The target is ribonuclease P protein component 4, from Archaea.

Target sequence: MARKLRQAKIKRIAAERMQILLNEAFKVYRRDIRLASRYVSLAFEISKRSRVKMPKLLKYVLCRKCGSFLVPGLTMSTRIVSSPHRYVEIRCLNCGNVRRIPLK

Starting nanobody, numbered sequentially along the chain: EVQLVESGGGLVQPGGSLRLSCAASDYSSSINSMGWYRQAPGKGREFVAAINLSGSAYYADSVKGRFTISRDNSKNTVYLQMNSLRAEDTAVYYCAAIDRRYKTISYWGQGTQVTVSS

Structure prediction before any mutation:
């Protein structure tokens, strides 16, 4: 029981730290994109080390193939595709990886 | 520190062509992707084209079919061939590069003016 409670606390702290890093990245990315990229990368490393699932937002700002920090209009391109279903196509401009996010 | 130097801008008539060049100063750098962005007066900077080390190229929808990006890896240089130029292509064109160490745009050039006017 005590061991499980300590592990739950450690994972909760890790989740809080990842969210703090993401918030800081969004505050600074316009003036210091390198620092924002470092915050996002650190949040990802915390997720890997602690085995805590990444927040949804982290999954969208990090290229799954090359790890680039994805900023619309700068490091990623987007377009809306309507046929046969509506989705957003996101392309990483560093490695070319494409991700499709369904629209309803 | 890596320096990006653009050249090839100028004044052209609608329907004309220009070729922009961007050379990176550091052959030992960890630059992976290079590309072009542009900024018209009173507007934000927008993506134009990018090319990675493997030669895969990506374009904004507004320039597809008219612009071609290419790369000479032996010279760390990228080129932007701009054909069928239109007035809305008028902007300062900036070269940018993504460094693998920072995983995002790490270097910007000074910009070169492209003006399309009759």
């Amino acid at each position: 029981m005590a061991r499980k409670l300590r592990q739950a606390k450690i994972k909760r702290i890790a989740a809080e730290r990842m969210q703090i890093l993401l918030n800081e990245a969004f505050k600074v990315y316009r003036r210091d994109i390198r620092l924002a990229s470092r915050y996002v990368s650190l949040a990802f490393e915390i997720s890997k080390r602690s085995r805590v699932k990444m927040p949804k937002l982290l999954k969208y700002v990090l290229c799954r193939k090359c790890g680039s920090f994805l900023v619309p209009g700068l490091t990623m391109s987007t377009r809306i595709v309507s046929s046969p279903h509506r989705y957003v196509e996101i392309r990483c401009l560093n490695c070319g990886n494409v991700r499709r996010i369904p629209l309803k | 520190e890596v320096q990006l130097v653009e050249s090839g801008g100028g004044l052209v008539q609608p329907g004309g062509s220009l070729r922009l060049s961007c050379a990176a100063s550091d052959y030992s750098s960890s630059i992976n992707s290079m590309g072009w962005y542009r900024q018209a007066p009173g507007k934000g900077r927008e993506f134009v084209a990018a090319i990675n080390l493997s030669g895969s190229a990506y374009y904004a929808d507004s320039v597809k079919g008219r612009f071609t990006i290419s790369r000479d890896n032996s010279k760390n240089t990228v080129y932007l061939q701009m054909n069928s130029l239109r007035a809305e292509d008028t902007a300062v064109y900036y070269c940018a590069a993504i460094d693998r160490r920072y995983k995002t745009i790490s270097y910007w050039g000074q910009g070169t003016q492209v003006t399309v006017s009759s």

Every structure and binding outcome here comes from computation, and none has been measured.

## Round 1: I98F+Y102F+T104I

In the binder's CDR3, Ile98 rests on target Asn94, while Tyr102 and Thr104 meet a target helix at Ile33, Arg34 and Ser37. Is I98F+Y102F+T104I predicted to improve or worsen binding?

Neither; it looks neutral, so the starting design remains the reference. Phe102 keeps the tyrosine's contacts, Phe98 adds target Thr75 and Leu93, and Ile104 adds Arg34 and Thr75. The extra hydrophobic contact brings no apparent gain.

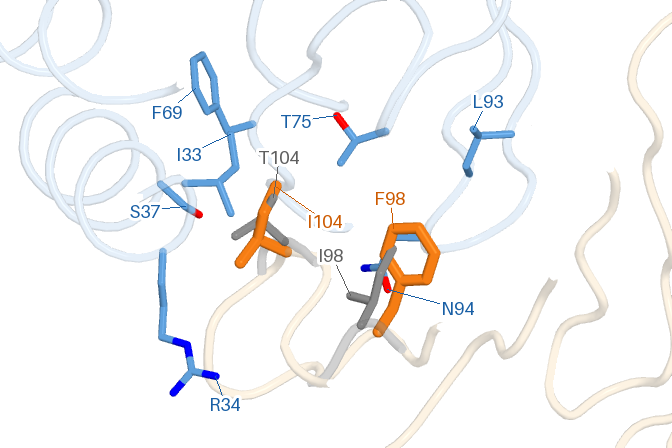
T104I and I98F near target Ile33, Ser37 and Asn94, with old side chains gray, new ones orange and target residues blue. In every panel, a dashed line is a polar contact in that particular model; the text follows the consensus of the predictions, so the two can differ.

## Round 2: S30R+N52L+R101Y

Binder Ser30 (CDR1) and Arg101 (CDR3) have no lasting contacts, and Asn52 (CDR2) only grazes target Asn94 and Cys95. If the reference acquires S30R+N52L+R101Y, which way does predicted binding move?

Upward, and this becomes the reference. Leu52 settles against target Cys95, while Arg30 and Tyr101 find no steady partner. Binder Asn32 and Lys103 gain hydrogen bonds to the target backbone, though others are lost. Leucine plausibly suits the nonpolar cysteine, but the mutations share the credit.

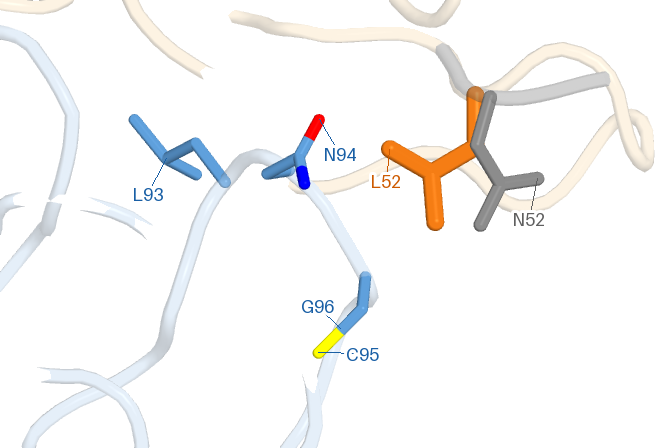
N52L beside target Asn94 and Cys95.

## Round 3: S33E+Y58H+I105T

Binder Ser33 (CDR1) hydrogen-bonds to the backbone of target Leu93, Tyr58 (CDR2) lies against Arg91 and Gly96, and Ile105 (CDR3) covers Leu74 and Thr75. Does S33E+Y58H+I105T represent a predicted improvement?

No, a large regression, and it is dropped. The variant has no reliable modelled placement, so there are no contacts to read. A charge near target Leu93 or a polar group on Leu74 could be costly.

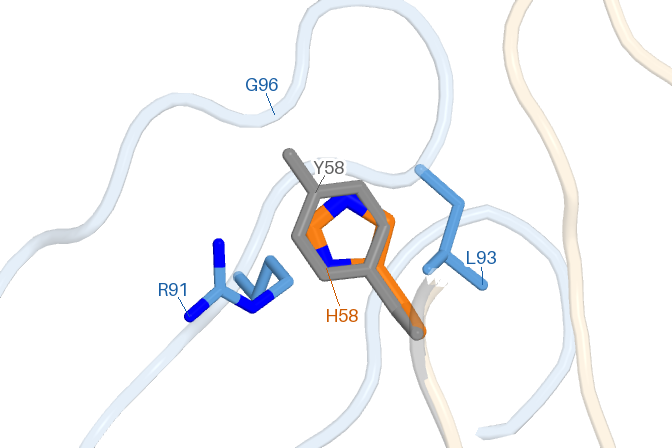
Y58H laid onto the reference pose, near target Arg91 and Gly96.

## Round 4: Y58H+Y102R+I105L

Binder Tyr58 contacts target Arg91 and Gly96, Tyr102 hydrogen-bonds with Arg34 and Ser37, and Ile105 touches Leu74 and Thr75. Does Y58H+Y102R+I105L retain, exceed or fall short of the reference's predicted binding?

It retains it, and the reference stands. His58 hydrogen-bonds to target Arg91 and Leu105 keeps the isoleucine's partners, while Arg102 brings a like charge near Arg34. Gains and losses may cancel. Histidine's acceptance here points toward the other mutations in round 3.

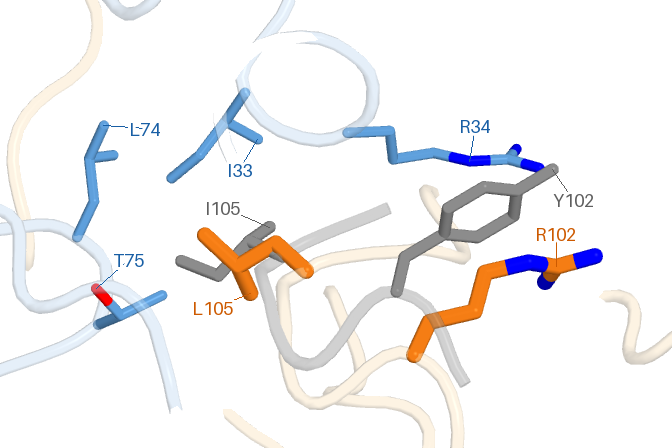
I105L and Y102R near target Leu74, Thr75 and Arg34.

## Round 5: I105Y

Binder Ile105 sits on the target loop carrying Leu74 and Thr75. Should we expect I105Y to strengthen or weaken binding?

It is predicted to weaken it, so isoleucine stays. Tyr105 touches only target Leu74. A long aromatic side chain probably fits this spot less well than a compact aliphatic one.

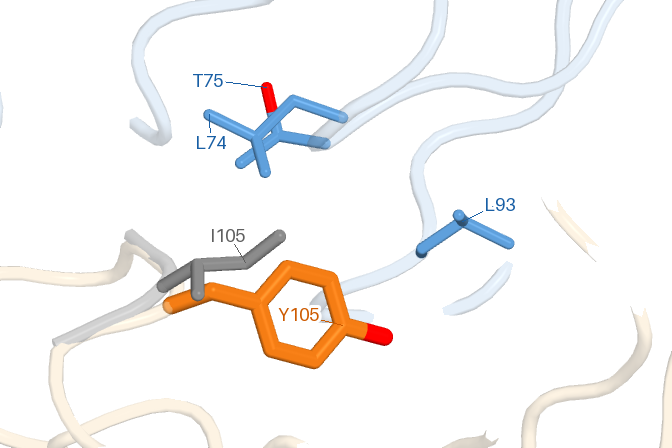
I105Y beside target Leu74 and Thr75.

## Round 6: S28T+N32S+L52R

In CDR1, binder Ser28 has no steady partner, while Asn32 hydrogen-bonds to both the side chain and backbone of target Asn94. Binder Leu52 leans on Cys95. Where would S28T+N32S+L52R take predicted binding?

Downward, and the reference holds. Thr28 stays free, and Arg52 keeps target Cys95 while adding a bond to its backbone. Ser32 loses the bond to Asn94's backbone, perhaps because serine is too short, though the new charge could also matter.

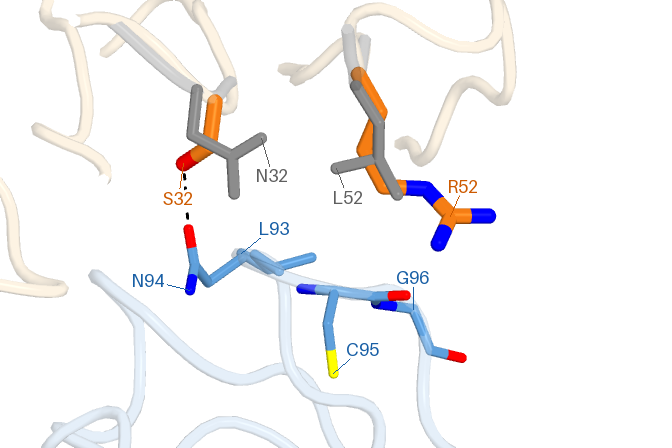
L52R and N32S near target Asn94 and Cys95.

## Round 7: N32P+S33V+T104V

Binder Asn32 and Ser33 hydrogen-bond to target Asn94 and Leu93, and Thr104 nestles against Ile33, Arg34 and Ser37. Is N32P+S33V+T104V a better binder in the model?

No, it is far worse and is discarded. No trustworthy pose emerges. Proline cannot donate hydrogen bonds as asparagine does and may distort CDR1, but the cause is not isolated.

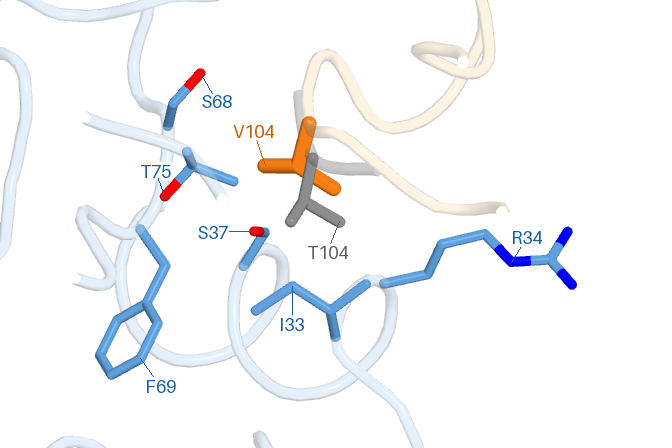
T104V near target Ile33, Arg34 and Ser37.

## Round 8: S33V+L53N+A57T

Binder Ser33 bonds to the backbone of target Leu93, while Leu53 and Ala57 in CDR2 make no persistent contact. Does S33V+L53N+A57T match, beat or trail the reference in predicted binding?

It beats it and takes over as the reference. Val33 trades the hydrogen bond for packing against target Asn94, while Asn53 and Thr57 remain uninvolved. Valine may fit more snugly, though the CDR2 mutations could act indirectly. S33V alone now seems an unlikely explanation for round 7.

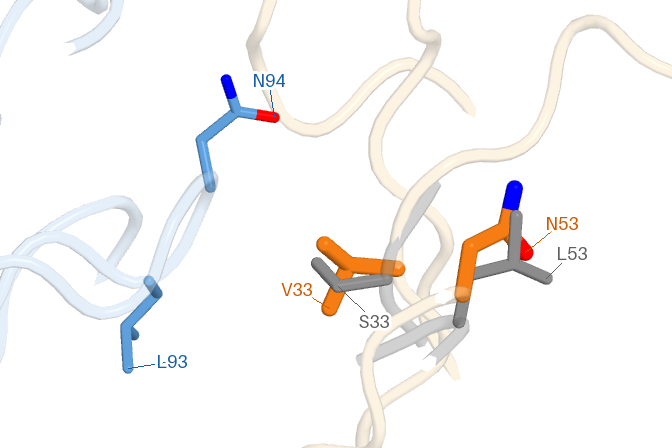
S33V and L53N, with target Leu93 and Asn94.

## Round 9: Y101F

In the current reference, binder Tyr101 both lies against target Arg38 and hydrogen-bonds to it. Does Y101F help or hurt predicted binding?

Neither, and tyrosine stays. Phe101 loses the bond but still contacts target Arg38. Aromatic rings pair well with arginine, and the hydroxyl appears dispensable.

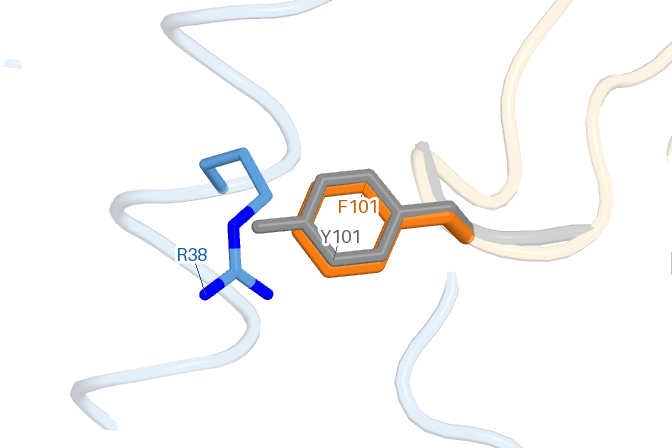
Y101F beside target Arg38.

## Round 10: Y58Q+I98G+T104V

Binder Tyr58 covers target Arg91 and Gly96, Ile98 covers Leu93 and Asn94, and Thr104 meets Ile33, Arg34 and Ser37. With Y58Q+I98G+T104V, which way is binding expected to go?

Down, so the mutations are left behind. The pose shifts: Gln58 slides to target Gly96 and Asn97, Gly98 hardly reaches Asn94, and Val104 keeps only Arg34. Binder Asn32 also loses its bonds to Asn94. Removing the isoleucine side chain may leave this loop poorly supported.

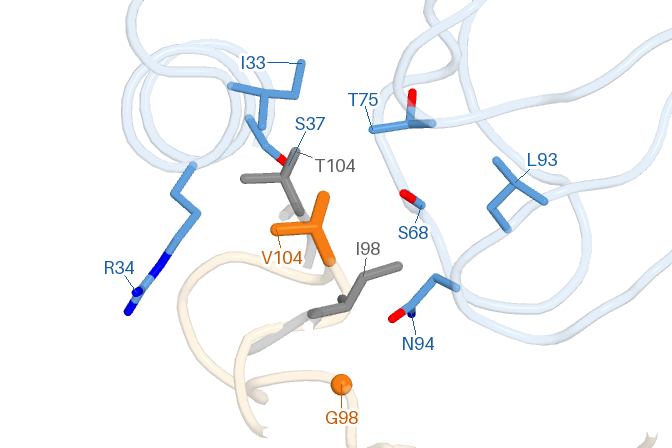
T104V and I98G near target Arg34, Leu93 and Asn94.

## Round 11: Y101V+Y102K+I105W

Binder Tyr101 and Tyr102 lie against target Arg38, with Tyr102 also meeting Arg34 and Ser37. Binder Ile105 touches Leu74. Does Y101V+Y102K+I105W count as a predicted improvement?

No, it is a steep decline, with no dependable pose, and is rejected. The variant removes both rings from the target's arginines and puts an even bulkier residue where tyrosine fared poorly in round 5. Either could contribute.

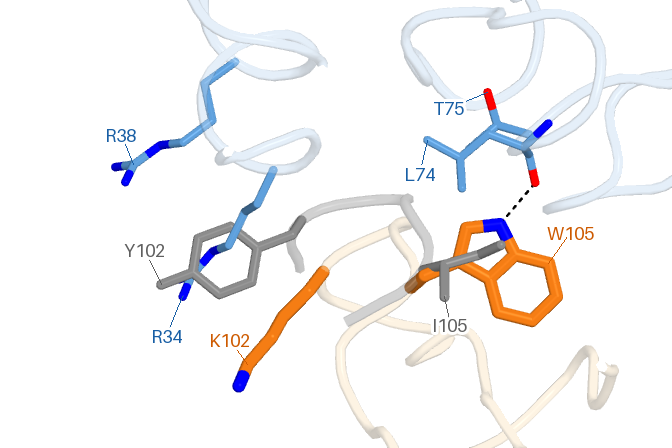
Y102K and I105W near target Arg34, Arg38 and Leu74.

## Round 12: L52H+K103Q+I105L

Binder Leu52 and Ile105 contact target Cys95 and Leu74. In CDR3, Lys103 hydrogen-bonds to the backbone of target Cys66 and, through its own backbone, to Ser68. Does L52H+K103Q+I105L retain, exceed or fall short of the reference's modelled binding?

It falls far short and is set aside, with no convincing placement. Leu105 was tolerated in round 4, so suspicion falls on losing the lysine's reach and charge or the nonpolar leucine at 52.

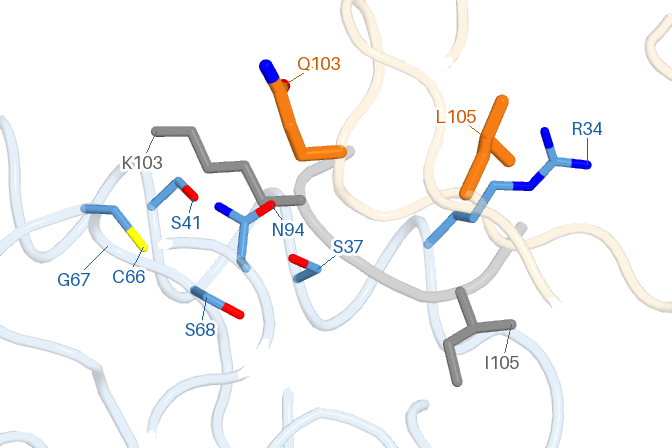
K103Q and I105L laid onto the reference pose, with target Cys66, Gly67 and Ser68.

## Round 13: N32G+L52N+Y101R

Binder Asn32 holds target Asn94, Leu52 touches Cys95, and Tyr101 pairs with Arg38. Is N32G+L52N+Y101R expected to improve or worsen binding?

It worsens the prediction sharply, and the reference is unchanged. The binder cannot be placed with confidence. The variant reverses part of round 2 and removes the amide that bonds to target Asn94, probably weakening several attachment points at once.

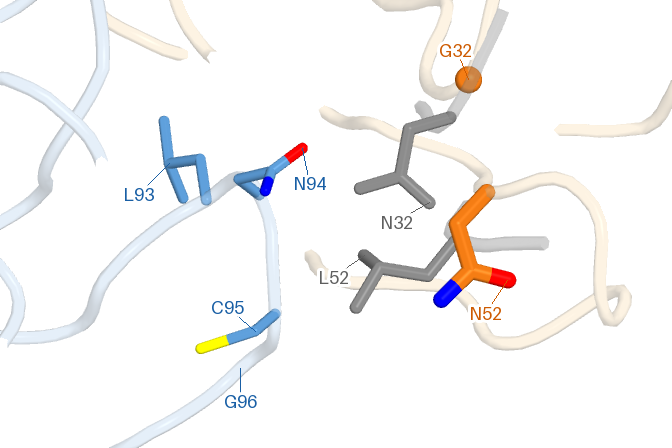
L52N and N32G near target Asn94 and Cys95.

## Round 14: Y58F+I98V+Y101S

Binder Tyr58 rests on target Arg91 and Gly96, Ile98 on Leu93 and Asn94, and Tyr101 on Arg38. If the reference takes on Y58F+I98V+Y101S, where does predicted binding go?

Far downward, so none is kept. With no credible pose, contacts cannot explain the drop. Losing the ring at 101 is the most drastic chemical change, but the two subtler trims may also count.

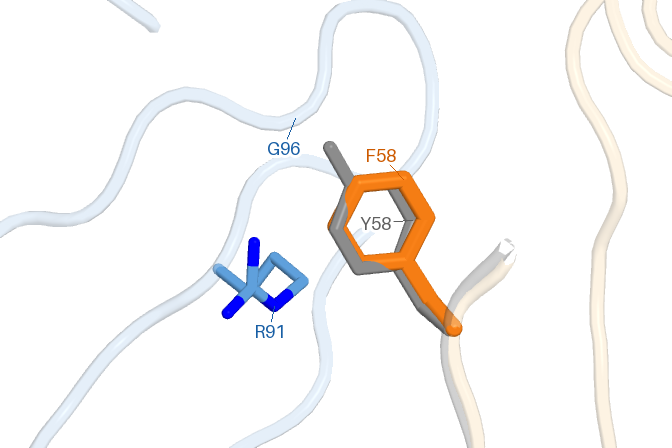
Y58F laid onto the reference pose, beside target Arg91 and Gly96.

## Round 15: I105P

Binder Ile105 still contacts target Leu74. Does I105P represent an improvement in predicted binding?

Yes, and it becomes the reference. Pro105 keeps target Leu74, while binder Lys103 gains contact with Asn94 and Tyr102 loses its backbone bond to Ser37. Those changes explain little by themselves. Proline's compact, rigid ring may hold CDR3 in a favorable shape.

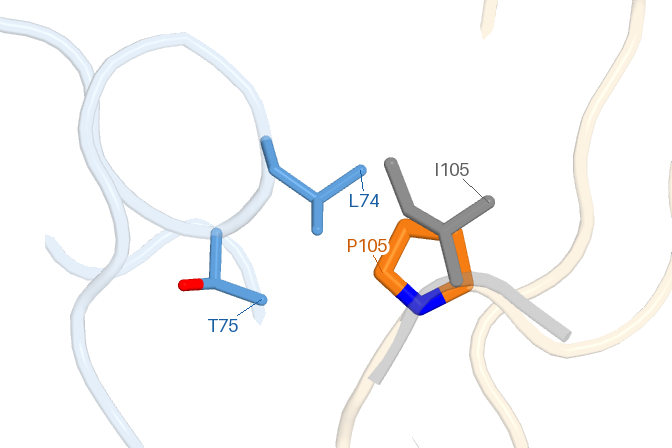
I105P beside target Leu74 and Thr75.

## Round 16: L52M+Y102F+T104V

Binder Leu52 touches target Cys95, Tyr102 touches Arg34, and Thr104 meets Ile33, Arg34 and Ser37. Does L52M+Y102F+T104V equal, surpass or lag the reference's predicted binding?

It lags, and the reference stays. Met52 keeps target Cys95, Phe102 adds Arg38 and a backbone bond to Ser37, and Val104 adds Thr75. However, binder Tyr101 loses Arg38 entirely, which may outweigh the added contacts.

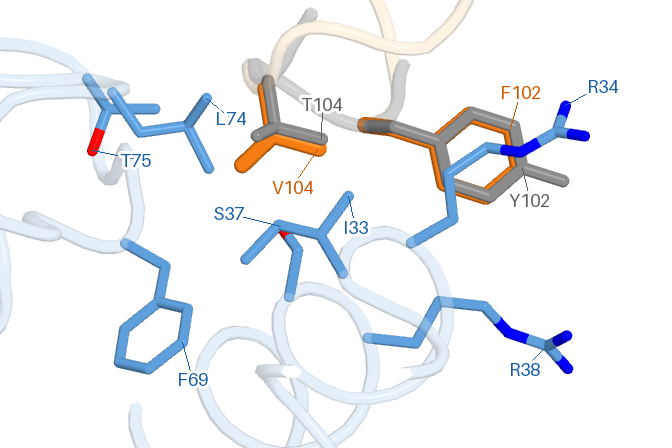
T104V and Y102F near target Arg34, Ser37 and Arg38.

## What the predictions favor

The best design comes from round 15 and carries S30R+S33V+N52L+L53N+A57T+R101Y+I105P. Its modelled interface is confident, and its predicted binding is far better than at the start.

Final sequence: EVQLVESGGGLVQPGGSLRLSCAASDYSSRINVMGWYRQAPGKGREFVAAILNSGSTYYADSVKGRFTISRDNSKNTVYLQMNSLRAEDTAVYYCAAIDRYYKTPSYWGQGTQVTVSS

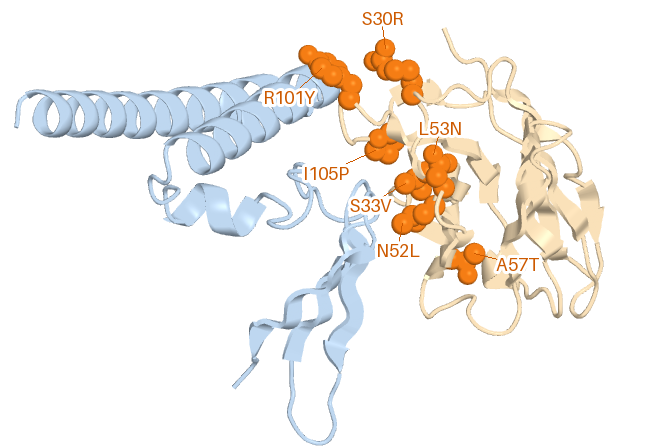
The final complex, with the target pale blue, the binder pale orange and side chains that differ from the start as orange spheres.

Around target Leu93, Asn94 and Cys95, the predictions favor a hydrogen-bonding asparagine at binder position 32, supported by nonpolar Val33, Leu52 and Ile98. Beside them, position 58 suits a ring with a polar group, tyrosine or histidine, against target Arg91.

Along the target's helix, they favor an aromatic ring at binder 101 facing Arg38, with Tyr102 and Thr104 near Arg34, although 102 tolerates some variation. Binder Lys103 ties CDR3 to target Cys66 and Ser68. Target Leu74 is best met by compact proline at 105, alongside the binder's framework Tyr37 and Trp108, which were never varied.

The clearest thing to avoid is a bulky aromatic at binder 105. Replacing Asn32, Leu52 or Lys103, shrinking Ile98, removing the ring at 101, or placing glutamate at 33 or valine at 104 also accompanies weaker predicted binding, but those changes always came in combinations, so each is a softer warning.